The target was a DUF4430 domain-containing protein from a Deltaproteobacteria bacterium.

Target sequence: MRPLSGVIVKTSTPGKFEKQMIEVTVTIDFGPTGRRPFEALVTVPDKSTVLDVLWNRLPVTTSPRYGMEHFVEEIDGVKNDFASDRGWRFEVNGRSSNVPAERYLVRNGDWIKWLYLVGSCS

Starting nanobody, numbered sequentially along the chain: EVQLVESGGGLVQPGGSLRLSCAASGYTFNLPLMGWYRQAPGKGREFVAAIFGLSVTNYADSVKGRFTISRDNSKNTVYLQMNSLRAEDTAVYYCAAGENVGDDDLYWGQGTQVTVSS

Computed backbone of the complex, before any changes:
Amino acid sequence: MRPLSGVIVKTSTPGKFEKQMIEVTVTIDFGPTGRRPFEALVTVPDKSTVLDVLWNRLPVTTSPRYGMEHFVEEIDGVKNDFASDRGWRFEVNGRSSNVPAERYLVRNGDWIKWLYLVGSCS
Amino acid sequence: EVQLVESGGGLVQPGGSLRLSCAASGYTFNLPLMGWYRQAPGKGREFVAAIFGLSVTNYADSVKGRFTISRDNSKNTVYLQMNSLRAEDTAVYYCAAGENVGDDDLYWGQGTQVTVSS
């Protein structure tokens, strides 16, 4: 009575996303934590956001804050620590954005970089 | 071993609403693709709705404007809000989840019955 083989059934489900798939690069720089940076080439549906891409690759915790539904609190076990002036930020193609990760639509070939920065004012 | 557990099915009158839930367990981080299928008696299993990540959705034409798929911040839990239900929506509703967008291998739940009758 071991059900593992009955859990997976092949279907035509992926064809239900009719939109073109795009490729983006994601880099996670964990800053002074001592962890090695993470980097991956990720395939996602067109109209994915910066947050959708991150959500696909690593454990992420979000909360409603600052007018956002999904403010990023933690990536892969590393939490914002505002008492120590450390927090997560993202850049796309080397530029910061006023558009939140949950609303920033990525384009094919974009390079998304998440940074765990000291001095949130810098 | 991923396990999907559906809930929220039941008996409802035409025009009514139900909210289905599906919780995934046994996976160490987010399942990027989650969705719903349904199977009416004597018919094949048909696609209802899917969500990739937190925001990219797709729906079968027969449910657009009436059904809404969403997932919550606790990750690996997906909902199907079904409004303006019709007799033809009567079916067993199955939750499905996938590890990869381009792969046809899906995990499946055991299903929850939705019955729309007066």

All structures and changes in binding were computed predictions, and none was checked by experiment.

## Variant 1: N30G, A50E, G102K

Given N30G, A50E and G102K, the binder was predicted to bind better, and this became the working design. In CDR2, A50 had rested against target F17, whereas E50 formed salt bridges with target K16 and K19 in a shifted pose. CDR1 position 30 lost its hold on target W55, and CDR3 position 102 still had no steady partner. Charge pairing plausibly contributed.

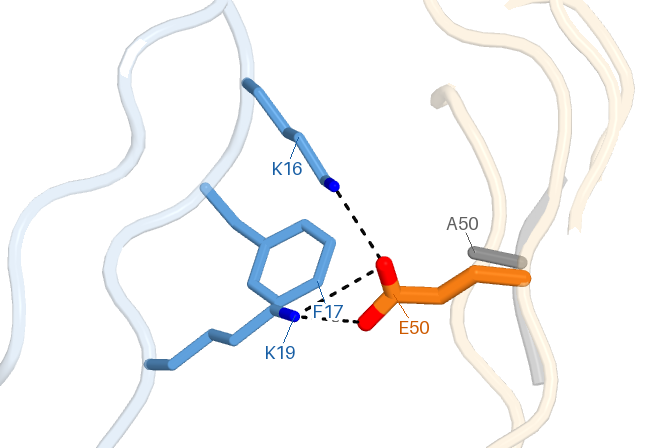
A50E beside target K16, F17 and K19, with the old side chain gray, the new one orange and target residues blue. In every panel, a dashed line is a polar contact in that particular model; the text goes by what most predictions agree on, which may be fewer bonds.

## Variant 2: G53W, D104N

What G53W and D104N did was sharply reduce predicted binding, leaving no reliable pose. CDR3 residue D104 had lacked a steady partner, but G53 in CDR2 had grazed target D52 and W55, where an indole ring probably had no room.

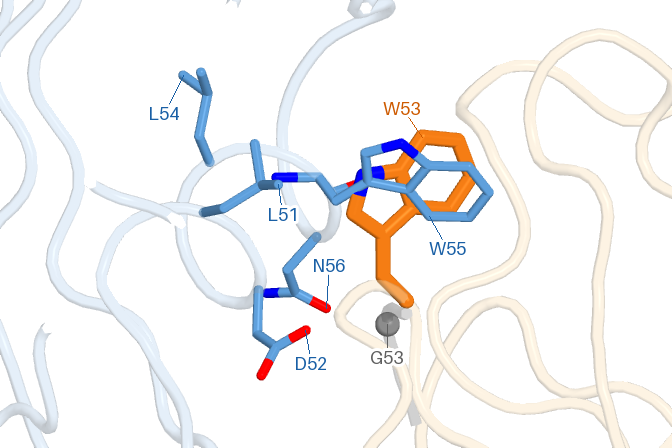
G53W, laid onto the earlier pose, near target D52, W55 and N56.

## Variant 3: P32S, L33I

The CDR1 pair P32S and L33I was classed as lowering predicted affinity. Serine hydrogen-bonded to target N56, against which proline had rested, while position 33 lost its light touch on target K19. Binder Y37, F47 and E50 all lost interactions with target K16, which may have outweighed the new bond.

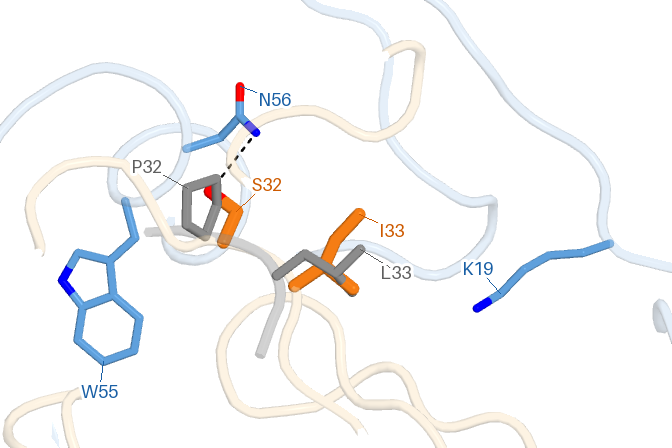
P32S and L33I with target K19, W55 and N56.

## Variant 4: F29R, D103E

In modelled binding, F29R and D103E made the binder inferior to the working design. CDR1 residue F29 had lain against target R57, so arginine brought two positive charges together. In CDR3, the longer E103 did not keep aspartate's salt bridge to target K16. Either change could have been costly.

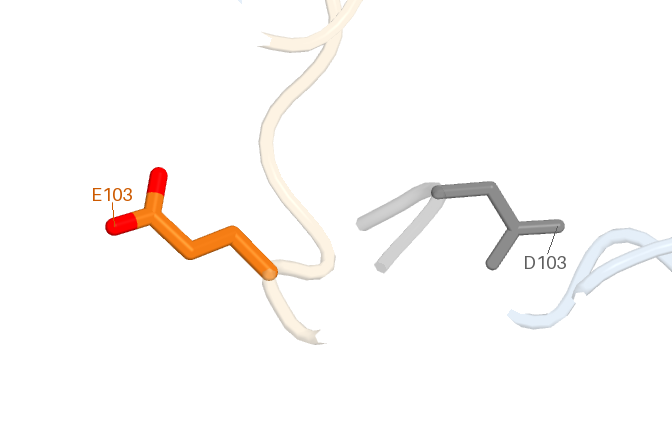
D103E, with the old binder laid onto the new pose and no target residue near enough to draw.

## Variant 5: P32T, L33E

When P32T and L33E were introduced, predicted binding weakened. The local contacts did not explain this: T32 added a hydrogen bond to target N56, and E33 paired with target K16 and K19. The pose moved, however, and binder Y37, S55 and V101 lost hydrogen bonds.

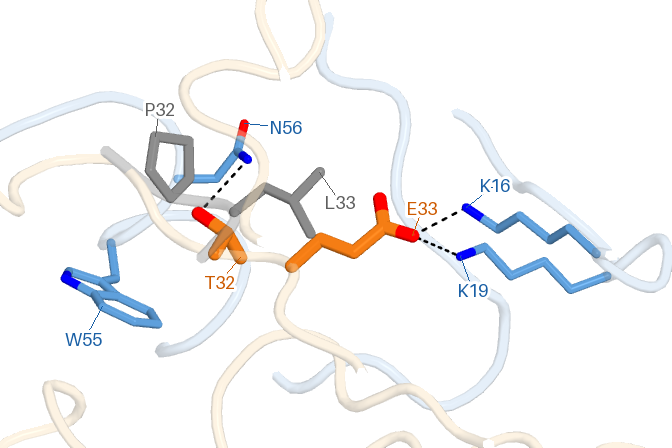
P32T and L33E with target K16, K19, W55 and N56.

## Variant 6: S55H, V56K, N58L

As for S55H, V56K and N58L in CDR2, the binder ended up far worse in predicted binding and could not be placed with confidence. S55 had hydrogen-bonded to target D52 through both backbone and side chain. V56 had sat against target P45 and S48, and N58 against target F17. Larger residues at binder positions 55 and 56 may have spoiled this fit.

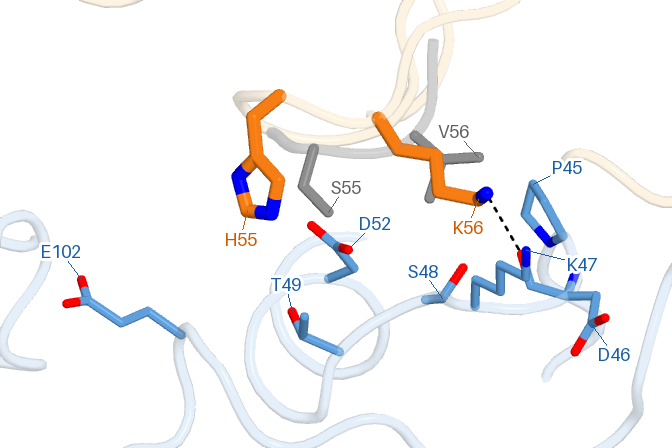
V56K and S55H near target P45, S48 and D52.

## Variant 7: N58D, D105P

With N58D and D105P, the binder was expected to bind better, and both mutations were carried forward. CDR2 position 58 moved from target F17 to K19, plausibly a better neighbor for an acid, although no salt bridge appeared. Position 105 had no steady contact before or after, but proline may have shaped CDR3. In the shifted pose, binder N100 and V101 gained hydrogen bonds to target T43 and K16, respectively.

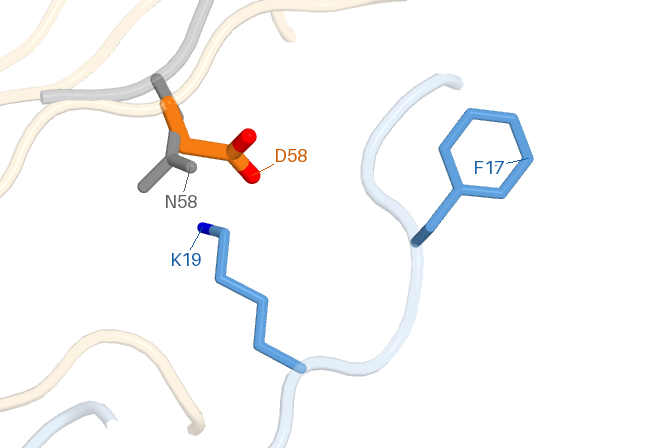
N58D beside target F17 and K19.

## Variant 8: G30N, K102G

The reversions G30N and K102G were predicted to be affinity-reducing. Position 30 kept its backbone bond to target N56. K102 had only brushed the target, yet its neighbors N100 and V101 now lost their bonds to target T43 and K16, perhaps because glycine loosened CDR3.

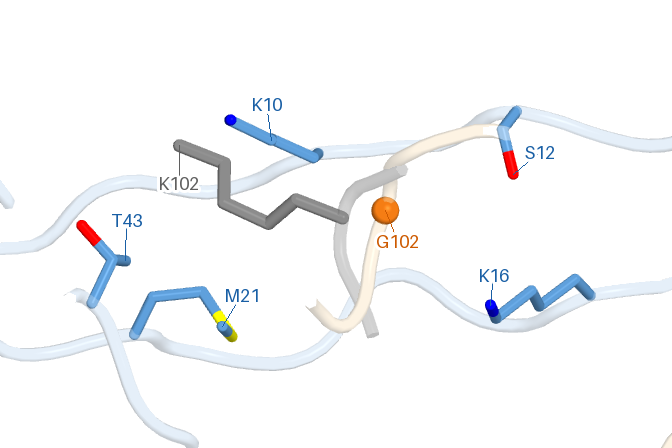
K102G near target K10, K16, M21 and T43.

## Variant 9: F29Y, E50I, N100D

F29Y, E50I and N100D left the binder behind the working design in computed binding. Y29 retained contact with target P59 but not L58. Position 50 traded its salt bridge with target K16 for nonpolar contact with F17, and the pose shifted. D100, lacking asparagine's amide donor, lost the hydrogen bond to the target's T43 backbone.

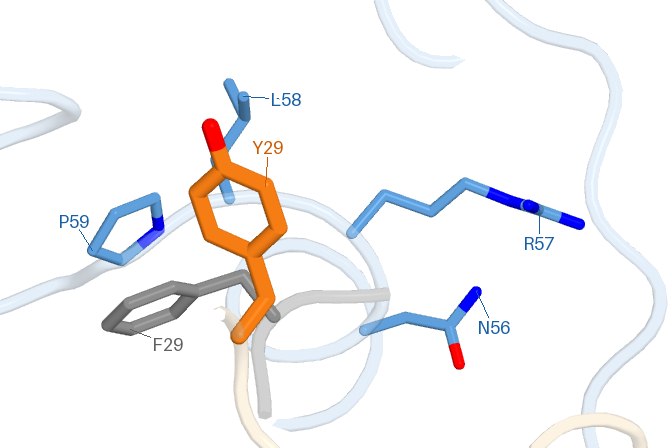
F29Y beside target N56, R57, L58 and P59.

## Variant 10: L33P, E50A, P105E

Once L33P, E50A and P105E were introduced, predicted binding fell steeply, and no dependable pose emerged. Alanine could not replace E50's salt bridge to target K16. Binder L33 and P105 had made little or no contact, but adding one proline and removing another may have reshaped CDR1 and CDR3.

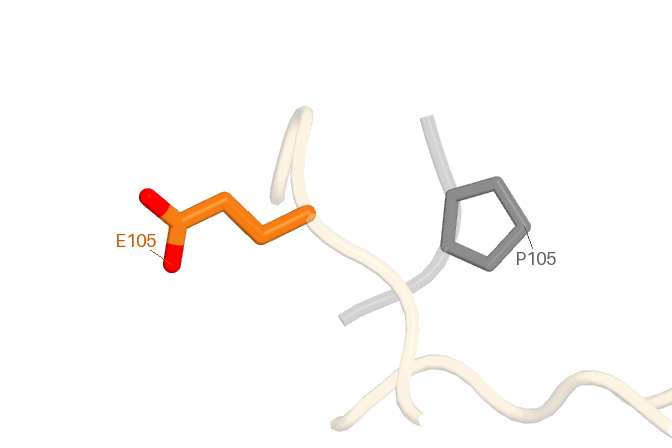
P105E, laid onto the earlier pose, with no target residue near enough to draw.

## Variant 11: G30L, S55R, D58N

With G30L, S55R and D58N, the binder came out much weaker in the prediction. L30 met target W55 but lacked glycine's backbone bond to target N56. R55 gave up serine's bonds to target D52, despite its complementary charge. As the pose moved, N58 left target K19 for F17 and the K16 backbone. The new contacts apparently could not repay these losses.

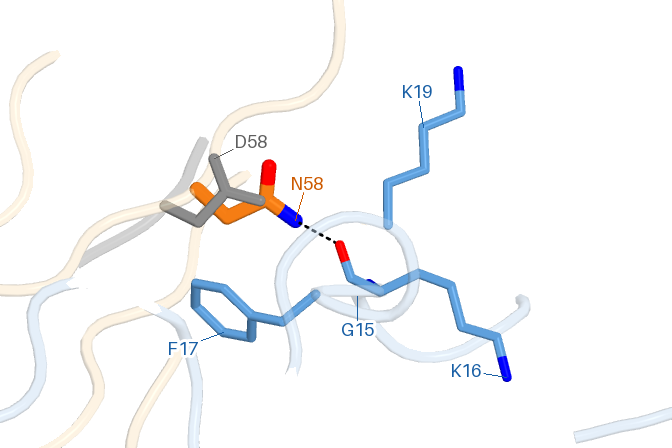
D58N with target G15, K16, F17 and K19.

## Variant 12: L33V, E50P, D103L

The effect of L33V, E50P and D103L was a large drop in predicted binding, with no trustworthy placement of the binder. L33 and D103 had only skimmed target K16, whereas E50 had formed a salt bridge with it. Proline removed that charge and may also have distorted the start of CDR2.

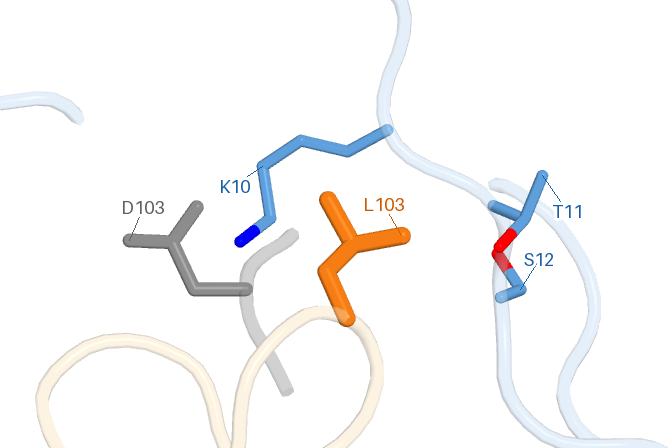
D103L, laid onto the earlier pose, near target K10, T11 and S12.

## Variant 13: L54I, K102N

L54I with K102N was classed as raising predicted affinity and became the working design. In CDR2, isoleucine preserved leucine's contacts with target L51, W55 and H70 and its backbone bond to target D52. N102 replaced lysine's glancing contacts by settling against target E18 and hydrogen-bonding to the target's K19 backbone. That was the more visible change, though neither mutation was tested alone.

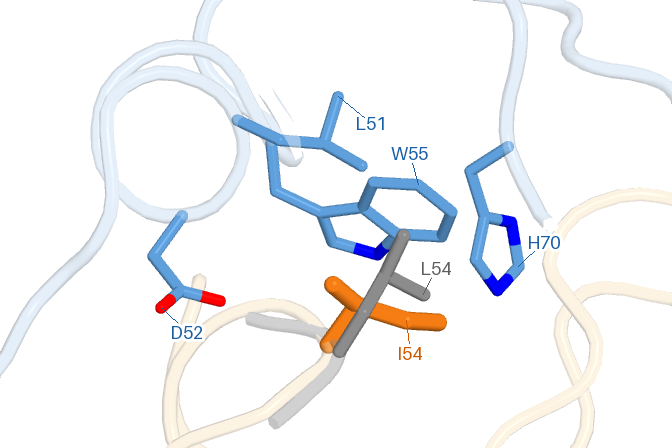
L54I among target L51, D52, W55 and H70.

## Variant 14: T28R, G53R

In expected binding, T28R and G53R made the binder far inferior to the working design, and its pose became uncertain. CDR1 residue T28 had lightly touched target N56. Arginine at binder position 53, like tryptophan earlier, probably crowded target D52 and W55.

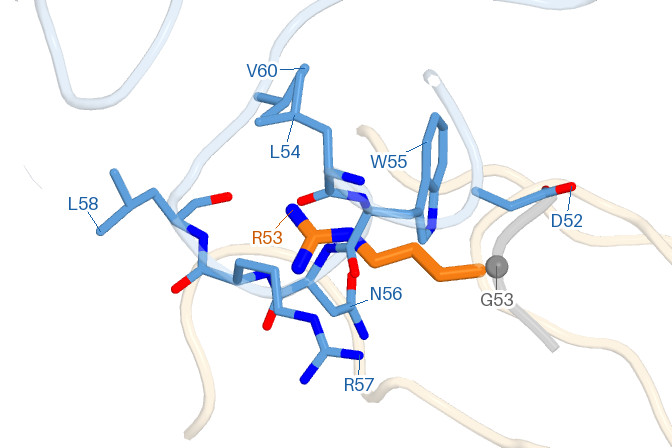
G53R, laid onto the earlier pose, near target D52, W55 and N56.

## Variant 15: N100D, N102G

When N100D and N102G entered CDR3, predicted binding weakened greatly. The asparagines' hydrogen bonds to the target backbone at T43 and K19 disappeared, as did the bond from binder V101 to target K16. The replacements made only faint contact, suggesting a poorly anchored loop.

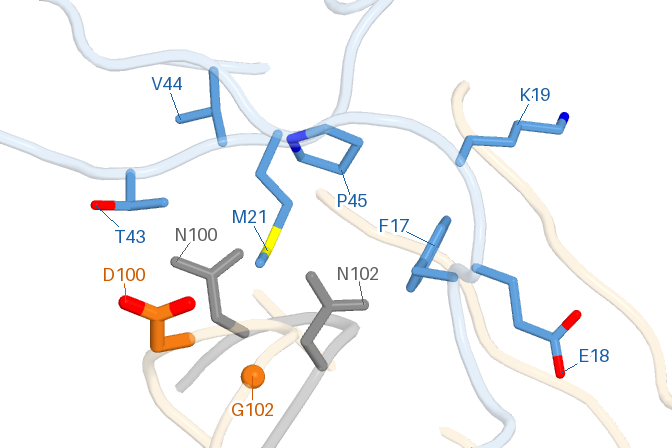
N102G and N100D near target E18, K19, M21 and T43.

## Variant 16: F29L, G53P

As for F29L and G53P, the binder ended up binding far worse in the model. L29 kept contact with target L58 and P59 but not N56, while P53 pressed against target W55. Binder L31 and N100 lost hydrogen bonds. Proline may have imposed bulk or backbone strain that glycine had avoided.

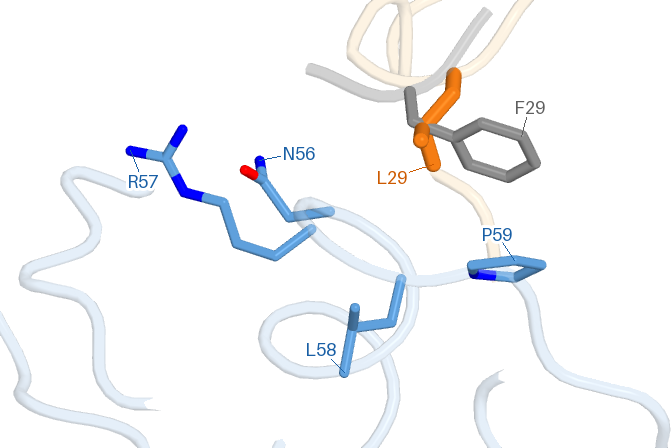
F29L beside target N56, R57, L58 and P59.

## Variant 17: F29K, I54F

Given F29K and I54F, the binder was predicted to bind worse. F54 kept isoleucine's partners, but K29 only grazed target R57 and P59, where the ring had covered N56, L58 and P59. Binder G30 and L31 also lost their backbone bonds to target N56, pointing tentatively to CDR1 as the cause.

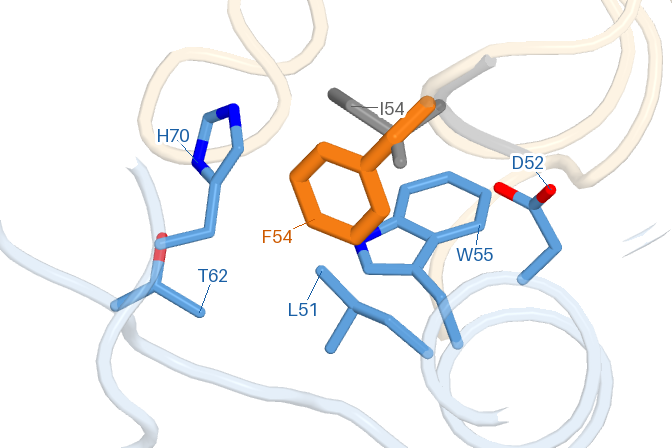
I54F among target L51, D52, W55, T62 and H70.

## What the predictions favored

The best design was variant 13, which carried N30G, A50E, L54I, N58D, G102N and D105P and was predicted to bind far better than the starting nanobody.

Final sequence: EVQLVESGGGLVQPGGSLRLSCAASGYTFGLPLMGWYRQAPGKGREFVAEIFGISVTDYADSVKGRFTISRDNSKNTVYLQMNSLRAEDTAVYYCAAGENVNDDPLYWGQGTQVTVSS

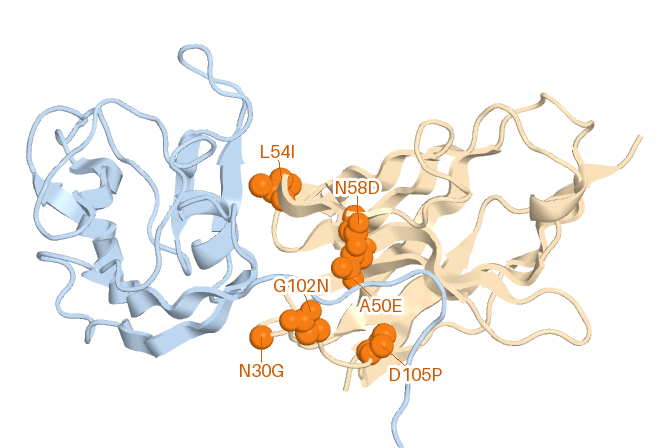
The final complex, with the target pale blue, the binder pale orange and side chains that differ from the start as orange spheres.

Because mutations always came in groups, individual preferences remained inferences. In CDR2, the predictions favored acids at positions 50 and 58, facing target K16 and K19. They also favored glycine at 53, a hydrophobic residue at 54 against target L51, W55 and H70, and a small hydrogen-bonding serine at 55 for target D52. Binder F52 and V56 supplied nonpolar contact around target P45.

In CDR1, the preferred arrangement set phenylalanine at 29 against target L58 and P59, with the G30 and L31 backbones bonded to target N56. In CDR3, asparagines at 100 and 102 bonded to the target backbone, flanking V101, which lay against target K19, M21 and P45. Framework residues Y37 and F47, never varied, covered target T13 to K16.

The predictions disfavored variants with larger residues at binder positions 53 or 55, no acid at 50, aspartate at 100, glycine at 102, or any tested replacement of F29, P32 or L33. New local contacts did not guarantee better predicted binding when established hydrogen bonds and salt bridges were lost elsewhere.